The target is an HMA domain-containing protein from Alphaproteobacteria.

Target sequence: MTTFSIPEMSCGHCKAKIEDAVMDADEGAVIAFDMDAREVEIDSTLDTAALADAIKAAGYETRLKT

Starting nanobody, numbered sequentially along the chain: QVQLQESGGGLVQPGGSLRLSCAASGFTLSEYLLYWVRQAPEKGLEWVSTITSRRNSTYYKDSVKGRFTVSRDNAKNTLYLQMNSLKPEDAAQYYCATIRIRNGRSEEYRGQGTQVTVSS

Predicted starting complex, target first:
């Protein structure tokens, strides 16, 4: 379970892009959003770097929250 | 109060079809990523299929691709799993689920499940 802070995630369009990016990288991933905190929680078989790379490729900077 | 209730399971022969339903109350389905998981006896939970929140992109475990179709009816606030060409290895208790974040805490919501049995 990996949590990222994504400061630029401000709307439903951003949420949808991030969902698609993560699901395309790991079709079995589970994703939950906290839009007020601009955070995403991901349960995936991919490691933290791979998840961050997928979200960055979609256009969003991430910060790992531990 | 958020609730998910699965239905539509039953006994079918190999090659048969079933459509599972997941009725939601207390929240709007279209706002959440929703997924189907299944559990056979003495096995862990196995992911089957996912539908994303806004774009309705669909994703499937390789072993069910081409046989299963996940869909959502927003007017009925219901998620469906159409299962065709069923095989004995598909027999399991099927659950629909989502995760919500409330007050900074993630909470998984999952129904009681519906049993699918495939036997000759």
């Amino acid at each position: 379970m990996t949590t990222f802070s994504i400061p630029e995630m401000s709307c439903g369009h951003c949420k949808a892009k991030i969902e698609d990016a993560v699901m395309d990288a790991d079709e079995g991933a589970v994703i939950a959003f906290d839009m007020d905190a601009r955070e995403v929680e991901i349960d995936s078989t991919l490691d933290t770097a791979a998840l961050a790379d997928a979200i960055k490729a979609a256009g969003y900077e991430t910060r790992l929250k531990t | 109060q958020v609730q998910l209730q699965e239905s539509g399971g039953g006994l079918v022969q190999p090659g048969g079809s079933l459509r599972l339903s997941c009725a939601a109350s207390g929240f709007t389905l279209s706002e959440y990523l929703l997924y189907w998981v299944r559990q056979a006896p003495e096995k862990g939970l196995e992911w089957v299929s996912t539908i994303t929140s806004r774009r309705n992109s669909t994703y499937y475990k390789d072993s069910v691709k081409g046989r299963f179709t996940v869909s959502r009816d927003n007017a009925k606030n219901t998620l469906y799993l159409q299962m065709n060409s069923l095989k004995p290895e598909d027999a399991a208790q099927y659950y629909c689920a989502t995760i919500r974040i409330r007050n900074g805490r993630s909470e998984e919501y999952r129904g009681q499940g519906t049993q699918v049995t495939v036997s000759s």

All structures and effects on binding here are computed, not measured, and may be mistaken.

The first step, T52K+S57K+G104N, is inferior by the score to the starting design, which remains the template for further changes. In CDR2, Ser57 hydrogen bonds to target Asp20 and Thr52 lies at the edge of target Glu19, Asp20 and Met23, while Gly104 in CDR3 grazes target Asp34. Lysines would seem to suit these acidic neighbors, but the variant cannot be placed reliably on the target, so the cause is unclear.

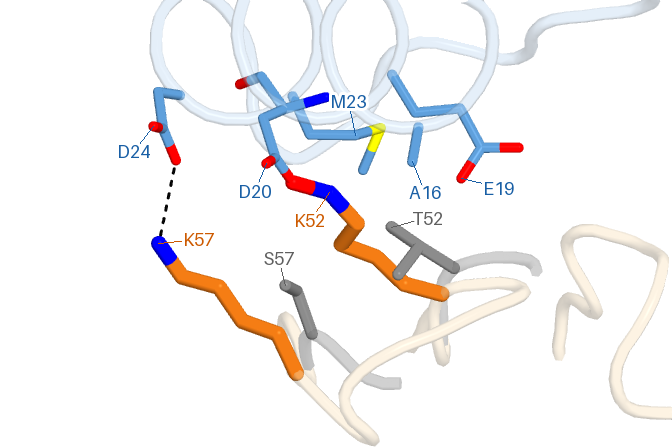
T52K and S57K near target Ala16, Glu19, Asp20, Met23 and Asp24, with old side chains gray, new ones orange and target residues blue. Dashes in these pictures mark polar contacts in a single prediction; the discussion ignores those that don't recur across predictions.

I99L is superior by the score and becomes the template. Before and after, this CDR3 residue rests against Val30 and Ala32 on a target strand. Leucine keeps the size and hydrophobicity of isoleucine but branches farther from the backbone, which may fit this small nonpolar patch more comfortably.

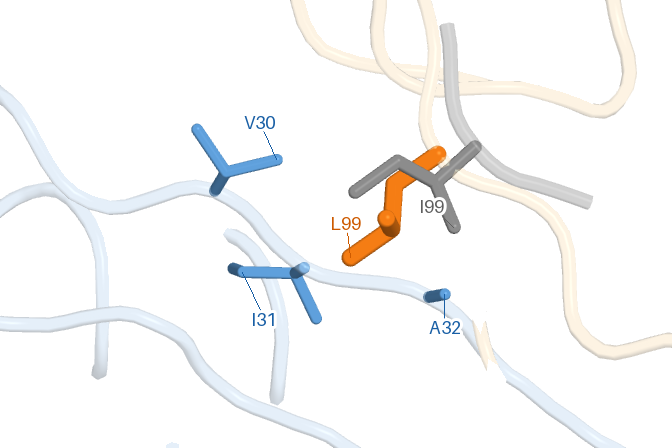
I99L beside target Val30, Ile31 and Ala32.

With Y35R+T50L+S57R, the design is far inferior to the template. Tyr35 in CDR1 normally covers target Val30, Thr50 in CDR2 meets target Met23, and Ser57 bonds to target Asp20. No dependable complex emerges for the variant. A charge beside valine or extra bulk beside methionine could be costly, but the substitutions cannot be judged separately here.

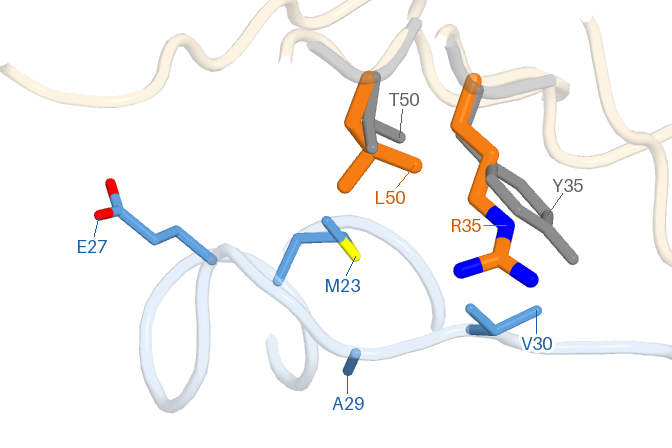
T50L and Y35R overlaid on the template's pose, with target Met23, Glu27, Ala29 and Val30.

T50L+Y59L+S106N is also far inferior by the score. Besides altering the Thr50 contact, it removes CDR2 Tyr59, which lies against target Met23 and Glu27 and hydrogen bonds to Asp24, and CDR3 Ser106, which bonds to target Glu41. Leucine cannot supply the tyrosine's hydrogen bond, though the variant's position is too uncertain to show which loss matters.

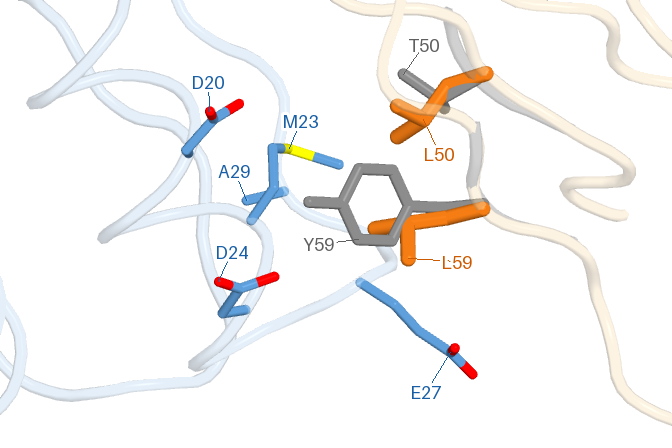
Y59L and T50L overlaid on the template's pose, with target Asp20, Met23, Asp24, Glu27 and Ala29.

On its own, T52H proves far inferior. The template's Thr52 sits against Glu19 on a target helix, and with histidine there the nanobody finds no convincing placement. The ring may be a poor match for a space that suits the compact, branched shape of threonine.

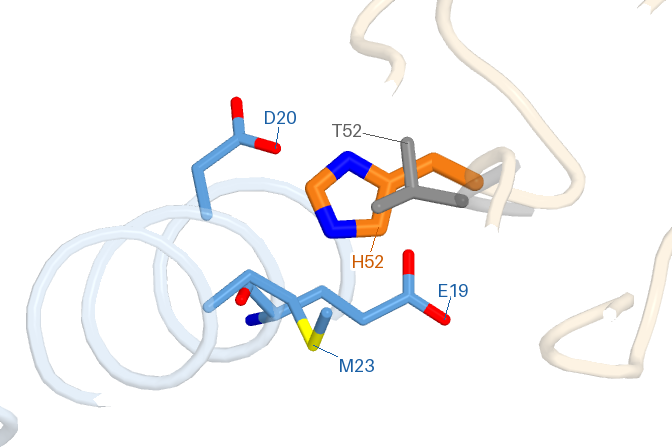
T52H overlaid on the template's pose, with target Glu19, Asp20 and Met23.

The next step, Y35F+T52S+S106T, is far inferior by the score. Each substitution is conservative: the binder loses a hydroxyl by target Val30, loses a methyl by target Glu19 and gains a methyl by target Glu41. Even so, the complex is no longer modelled with confidence, so chemical similarity does not guarantee tolerance.

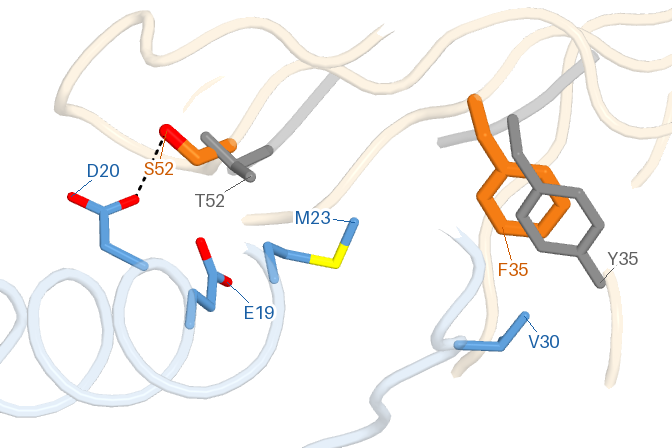
T52S and Y35F with target Glu19, Asp20, Met23 and Val30.

Y35F alone leaves the design far inferior to the template. The nanobody docks differently, with Phe35 against target His13 instead of Val30. This substitution could therefore account for the previous result. The tyrosine hydroxyl appears to matter, although it has no modelled hydrogen bond to the target that would explain why.

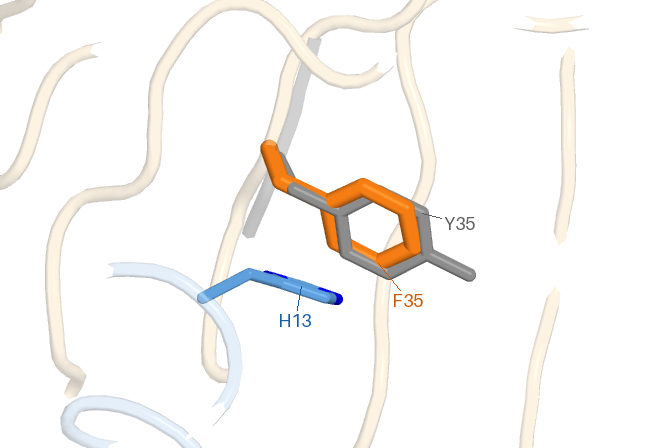
Y35F near target His13, with the old binder superimposed on the new pose.

S57R+I101Y+S106A is superior by the score, and all three substitutions enter the template. Where Ser57 had a hydrogen bond to target Asp20, Arg57 lies along that residue and forms salt bridges with it and Asp24. In CDR3, Ile101 touched target Ala32, Phe33 and Asp34. Tyr101 gives up Phe33 but extends to target Thr3, Glu39 and Glu41, hydrogen bonding to Glu39. Ala106 still touches target Glu41 without the serine's hydrogen bond, and binder Asn103 gains a backbone hydrogen bond to target Asp34. A long cation on the acidic helix and a broad polar ring across the strands are both plausible gains, but neither is tested alone.

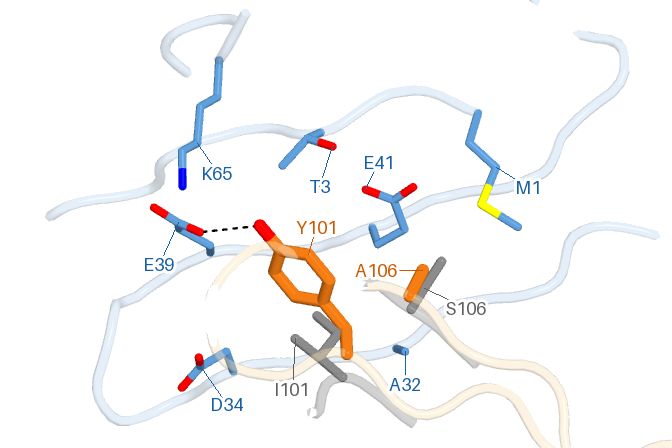
I101Y and S106A with target Met1, Thr3, Ala32, Asp34, Glu39, Glu41 and Lys65.

Against this template, L34N+R57T+L99Y is far inferior. The binding arrangement changes: Thr57 hydrogen bonds to target Glu19 in place of the arginine's salt bridges, and Tyr99 meets target Lys17 rather than the leucine's partners Met1, Val30 and Ala32. Tyrosine may be too large for that patch. Binder position 34 has no lasting target contact in either form, so any effect there is probably on the fold.

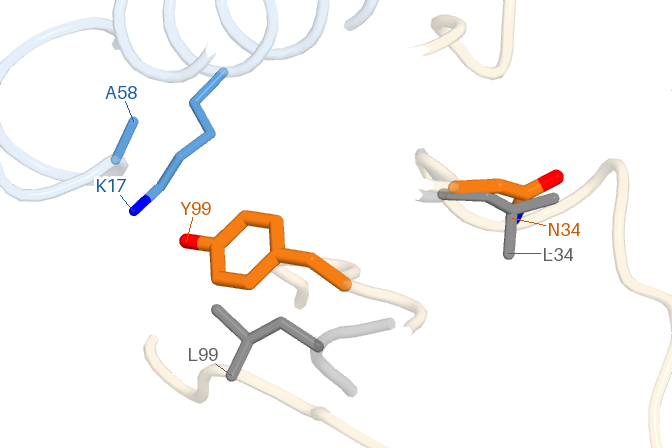
L99Y and L34N with target Lys17 and Ala58, the old binder superimposed on the new pose.

By the score, L33I+Y35N+R54Q is far inferior. In CDR1, Leu33 reaches target Glu19, Met23 and Ile31, whereas Ile33 misses Met23, and the short Asn35 only brushes target Ala29 and Val30. In CDR2, Gln54 trades target Gly12 for Lys15, Ala16 and Glu19, with a backbone hydrogen bond to the last. Elsewhere, binder Lys65 loses its salt bridge to target Glu27, and binder Glu108 approaches the like-charged target Asp43. Thinner packing and poorer charge pairing may outweigh the glutamine's new contacts.

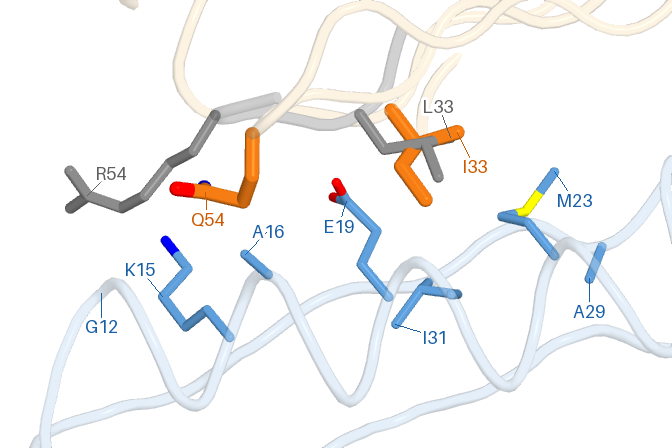
L33I and R54Q with target Gly12, Lys15, Ala16, Glu19, Met23, Ala29 and Ile31.

R54E+R55H+Y59M, all in CDR2, comes out far inferior as well. Glu54 stays against target Gly12, but His55 offers only a hydrogen bond to target Asp20 where Arg55 made a salt bridge. Met59 keeps the contacts with target Met23 and Glu27 but cannot replace the hydroxyl's bond to Asp24, and binder Leu33 and Thr50 both come away from Met23. A less positive loop probably suits this acidic helix poorly.

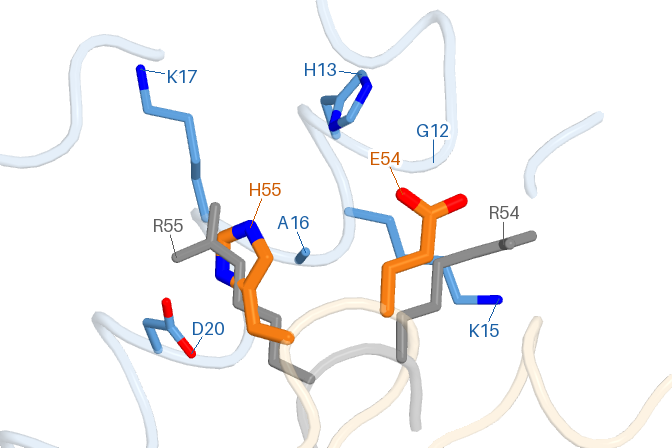
R55H and R54E with target Gly12, His13, Lys15, Ala16, Lys17 and Asp20.

R54S+R57E+L99Y gives a far inferior design. The nanobody shifts, Ser54 has no consistent partner, and Glu57 exchanges the arginine's salt bridges for a likely repulsion from target Glu19. Tyr99 again leaves the nonpolar patch, now for target Lys17, Asp20 and Ala58. Binder Trp47, Thr52 and Arg55 lose their packing with target Gly28, Glu19 and Ala16, respectively. Both steps containing Tyr99 also remove Arg57, so the two effects cannot be separated.

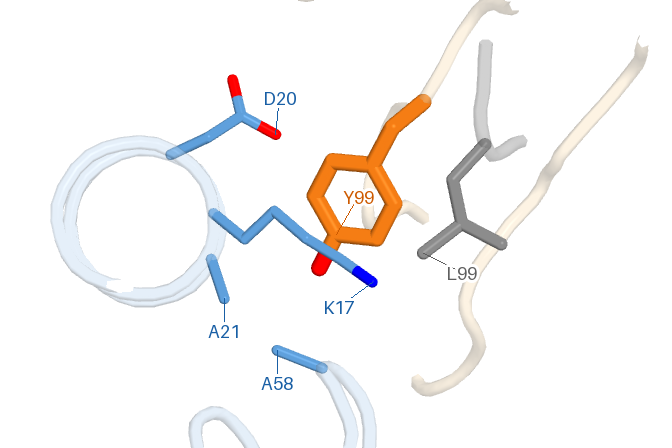
L99Y with target Lys17, Asp20, Ala21 and Ala58, the old binder superimposed on the new pose.

The step L33I+R54S+N103Y is far inferior by the score. Ile33 again falls short of target Met23, Ser54 only skims target Ala16 and Glu19, and Tyr103 lacks the backbone hydrogen bond to target Asp34. Binder Tyr101 picks up target Phe33 but drops Thr3, while binder Thr52 and Leu99 part from target Glu19 and Met1. The pattern suggests loosening across the interface.

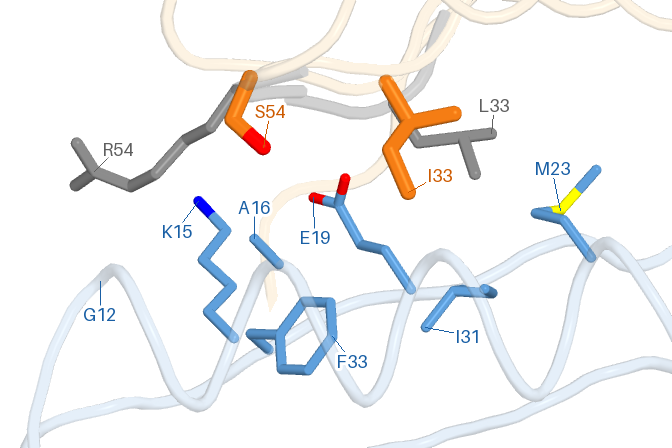
L33I and R54S with target Gly12, Lys15, Ala16, Glu19, Met23, Ile31 and Phe33.

Y35N+R55Y+Y59V is likewise far inferior. It takes away the binder's ring over target Val30, its Arg55 salt bridge to target Asp20 and its hydroxyl bond to target Asp24. The variant has no trustworthy bound structure, plausibly because several supports disappear together.

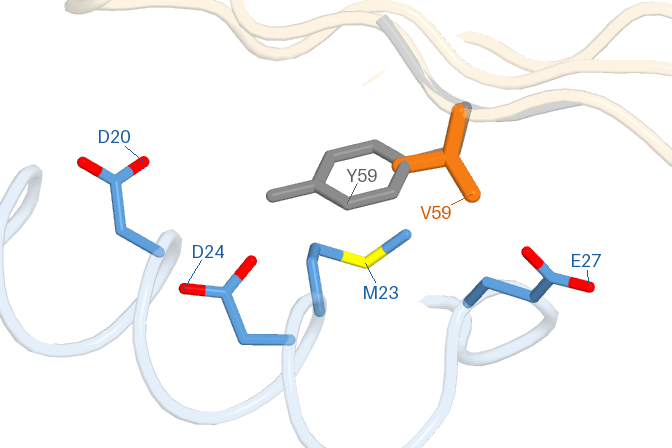
Y59V overlaid on the template's pose, with target Asp20, Met23, Asp24 and Glu27.

With Y32N+L34M+N56G, the design is superior by the score and takes over as the template. None of these binder positions holds a persistent contact with the target before or after, so the contacts do not explain the gain. The substitutions flank Leu33 in CDR1 and fall between Arg55 and Arg57 in CDR2, and might help the loops present those side chains.

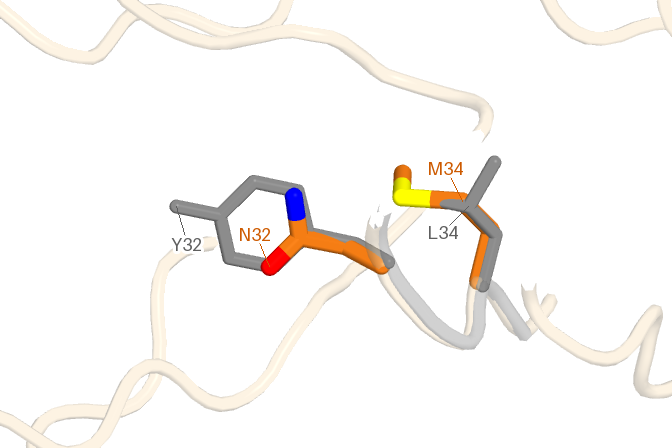
Y32N and L34M, with no target residue near enough to draw.

Relative to the new template, L33Y+Y101H+A106R is far inferior. It puts a large ring where Leu33 fits among target Glu19, Met23 and Ile31, shortens the side chain that bonds to target Glu39, and replaces a small alanine by target Glu41 with arginine. Crowding could outweigh any charge attraction, but there is no reliable model of the complex to confirm this.

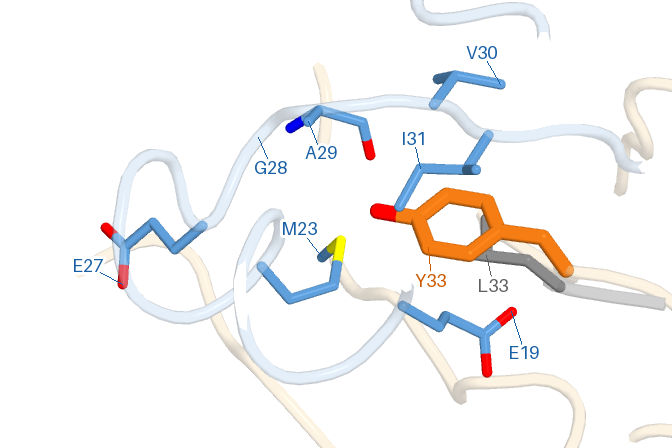
L33Y overlaid on the template's pose, with target Glu19, Met23, Glu27, Gly28, Ala29, Val30 and Ile31.

Y35F+R55L+R100E is far inferior by the score. This time Phe35 stays on target Val30, and CDR3 position 100 has only a glancing contact with target Ala32 in either form. Leu55 preserves the packing against target Ala16 but loses the salt bridge to Asp20. That is the clearest change at the interface, although Y35F was costly alone and may contribute again.

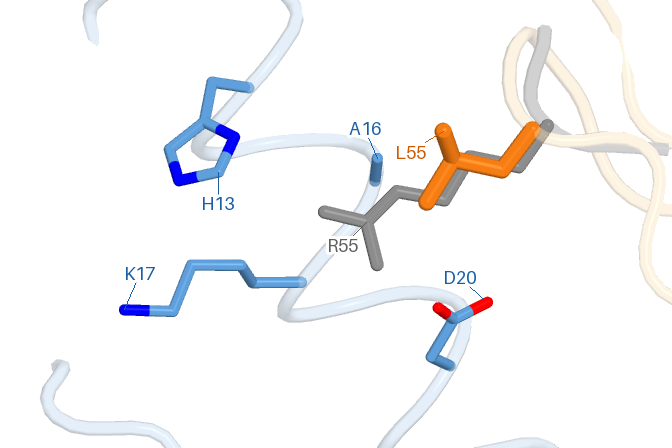
R55L with target His13, Ala16, Lys17 and Asp20.

N103D is about level with the template by the score and is not kept. The backbone hydrogen bond to target Asp34 survives, while the new carboxylate sits close to that residue's negative charge. The bond may matter more here than the charge, and aspartate, unlike the earlier tyrosine, is close to asparagine in shape.

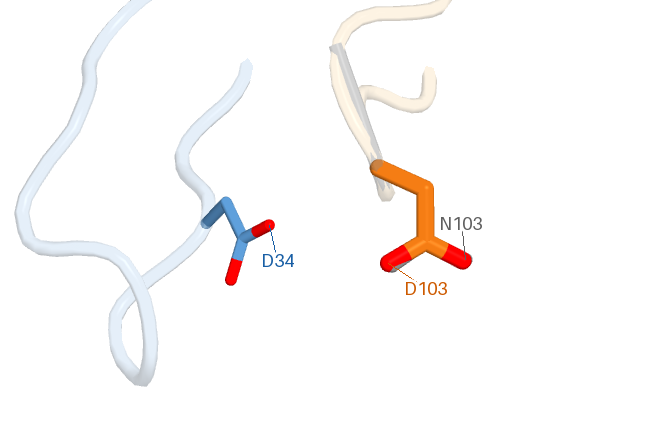
N103D beside target Asp34.

The best design overall carries Y32N+L34M+N56G+S57R+I99L+I101Y+S106A. It is far superior to the start by the score, and its interface is predicted with confidence.

Final sequence: QVQLQESGGGLVQPGGSLRLSCAASGFTLSENLMYWVRQAPEKGLEWVSTITSRRGRTYYKDSVKGRFTVSRDNAKNTLYLQMNSLKPEDAAQYYCATLRYRNGRAEEYRGQGTQVTVSS

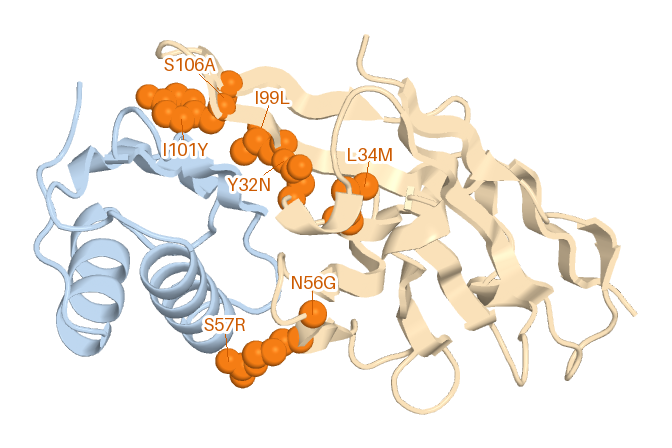
The final complex, with the target pale blue, the binder pale orange and side chains that differ from the start as orange spheres.

The predictions favor a binder that meets the target's acidic helix with a positive CDR2: Arg55 and Arg57 toward target Asp20, and Arg57 and Tyr59 toward target Asp24. Beside target Glu19, they favor keeping the compact Thr52 and the hydrogen-bonding Ser53. Binder Leu33, Thr50 and Tyr59 surround target Met23, while framework Trp47 covers target Glu27 and Gly28. On the target strands, the preferred arrangement has Tyr35, hydroxyl included, and the aliphatic Leu99 over target Val30, with Tyr101 reaching target Glu39, a small residue at 106, and asparagine or aspartate at 103.

The clearest substitutions to avoid are Y35F and T52H, each unfavorable alone. Evidence from combined steps also argues against removing the charges at binder positions 55 and 57, replacing Leu33 or Tyr59, and placing tyrosine at 99. Loop residues next to the contact positions are worth varying, since they can improve predicted binding without a lasting contact of their own.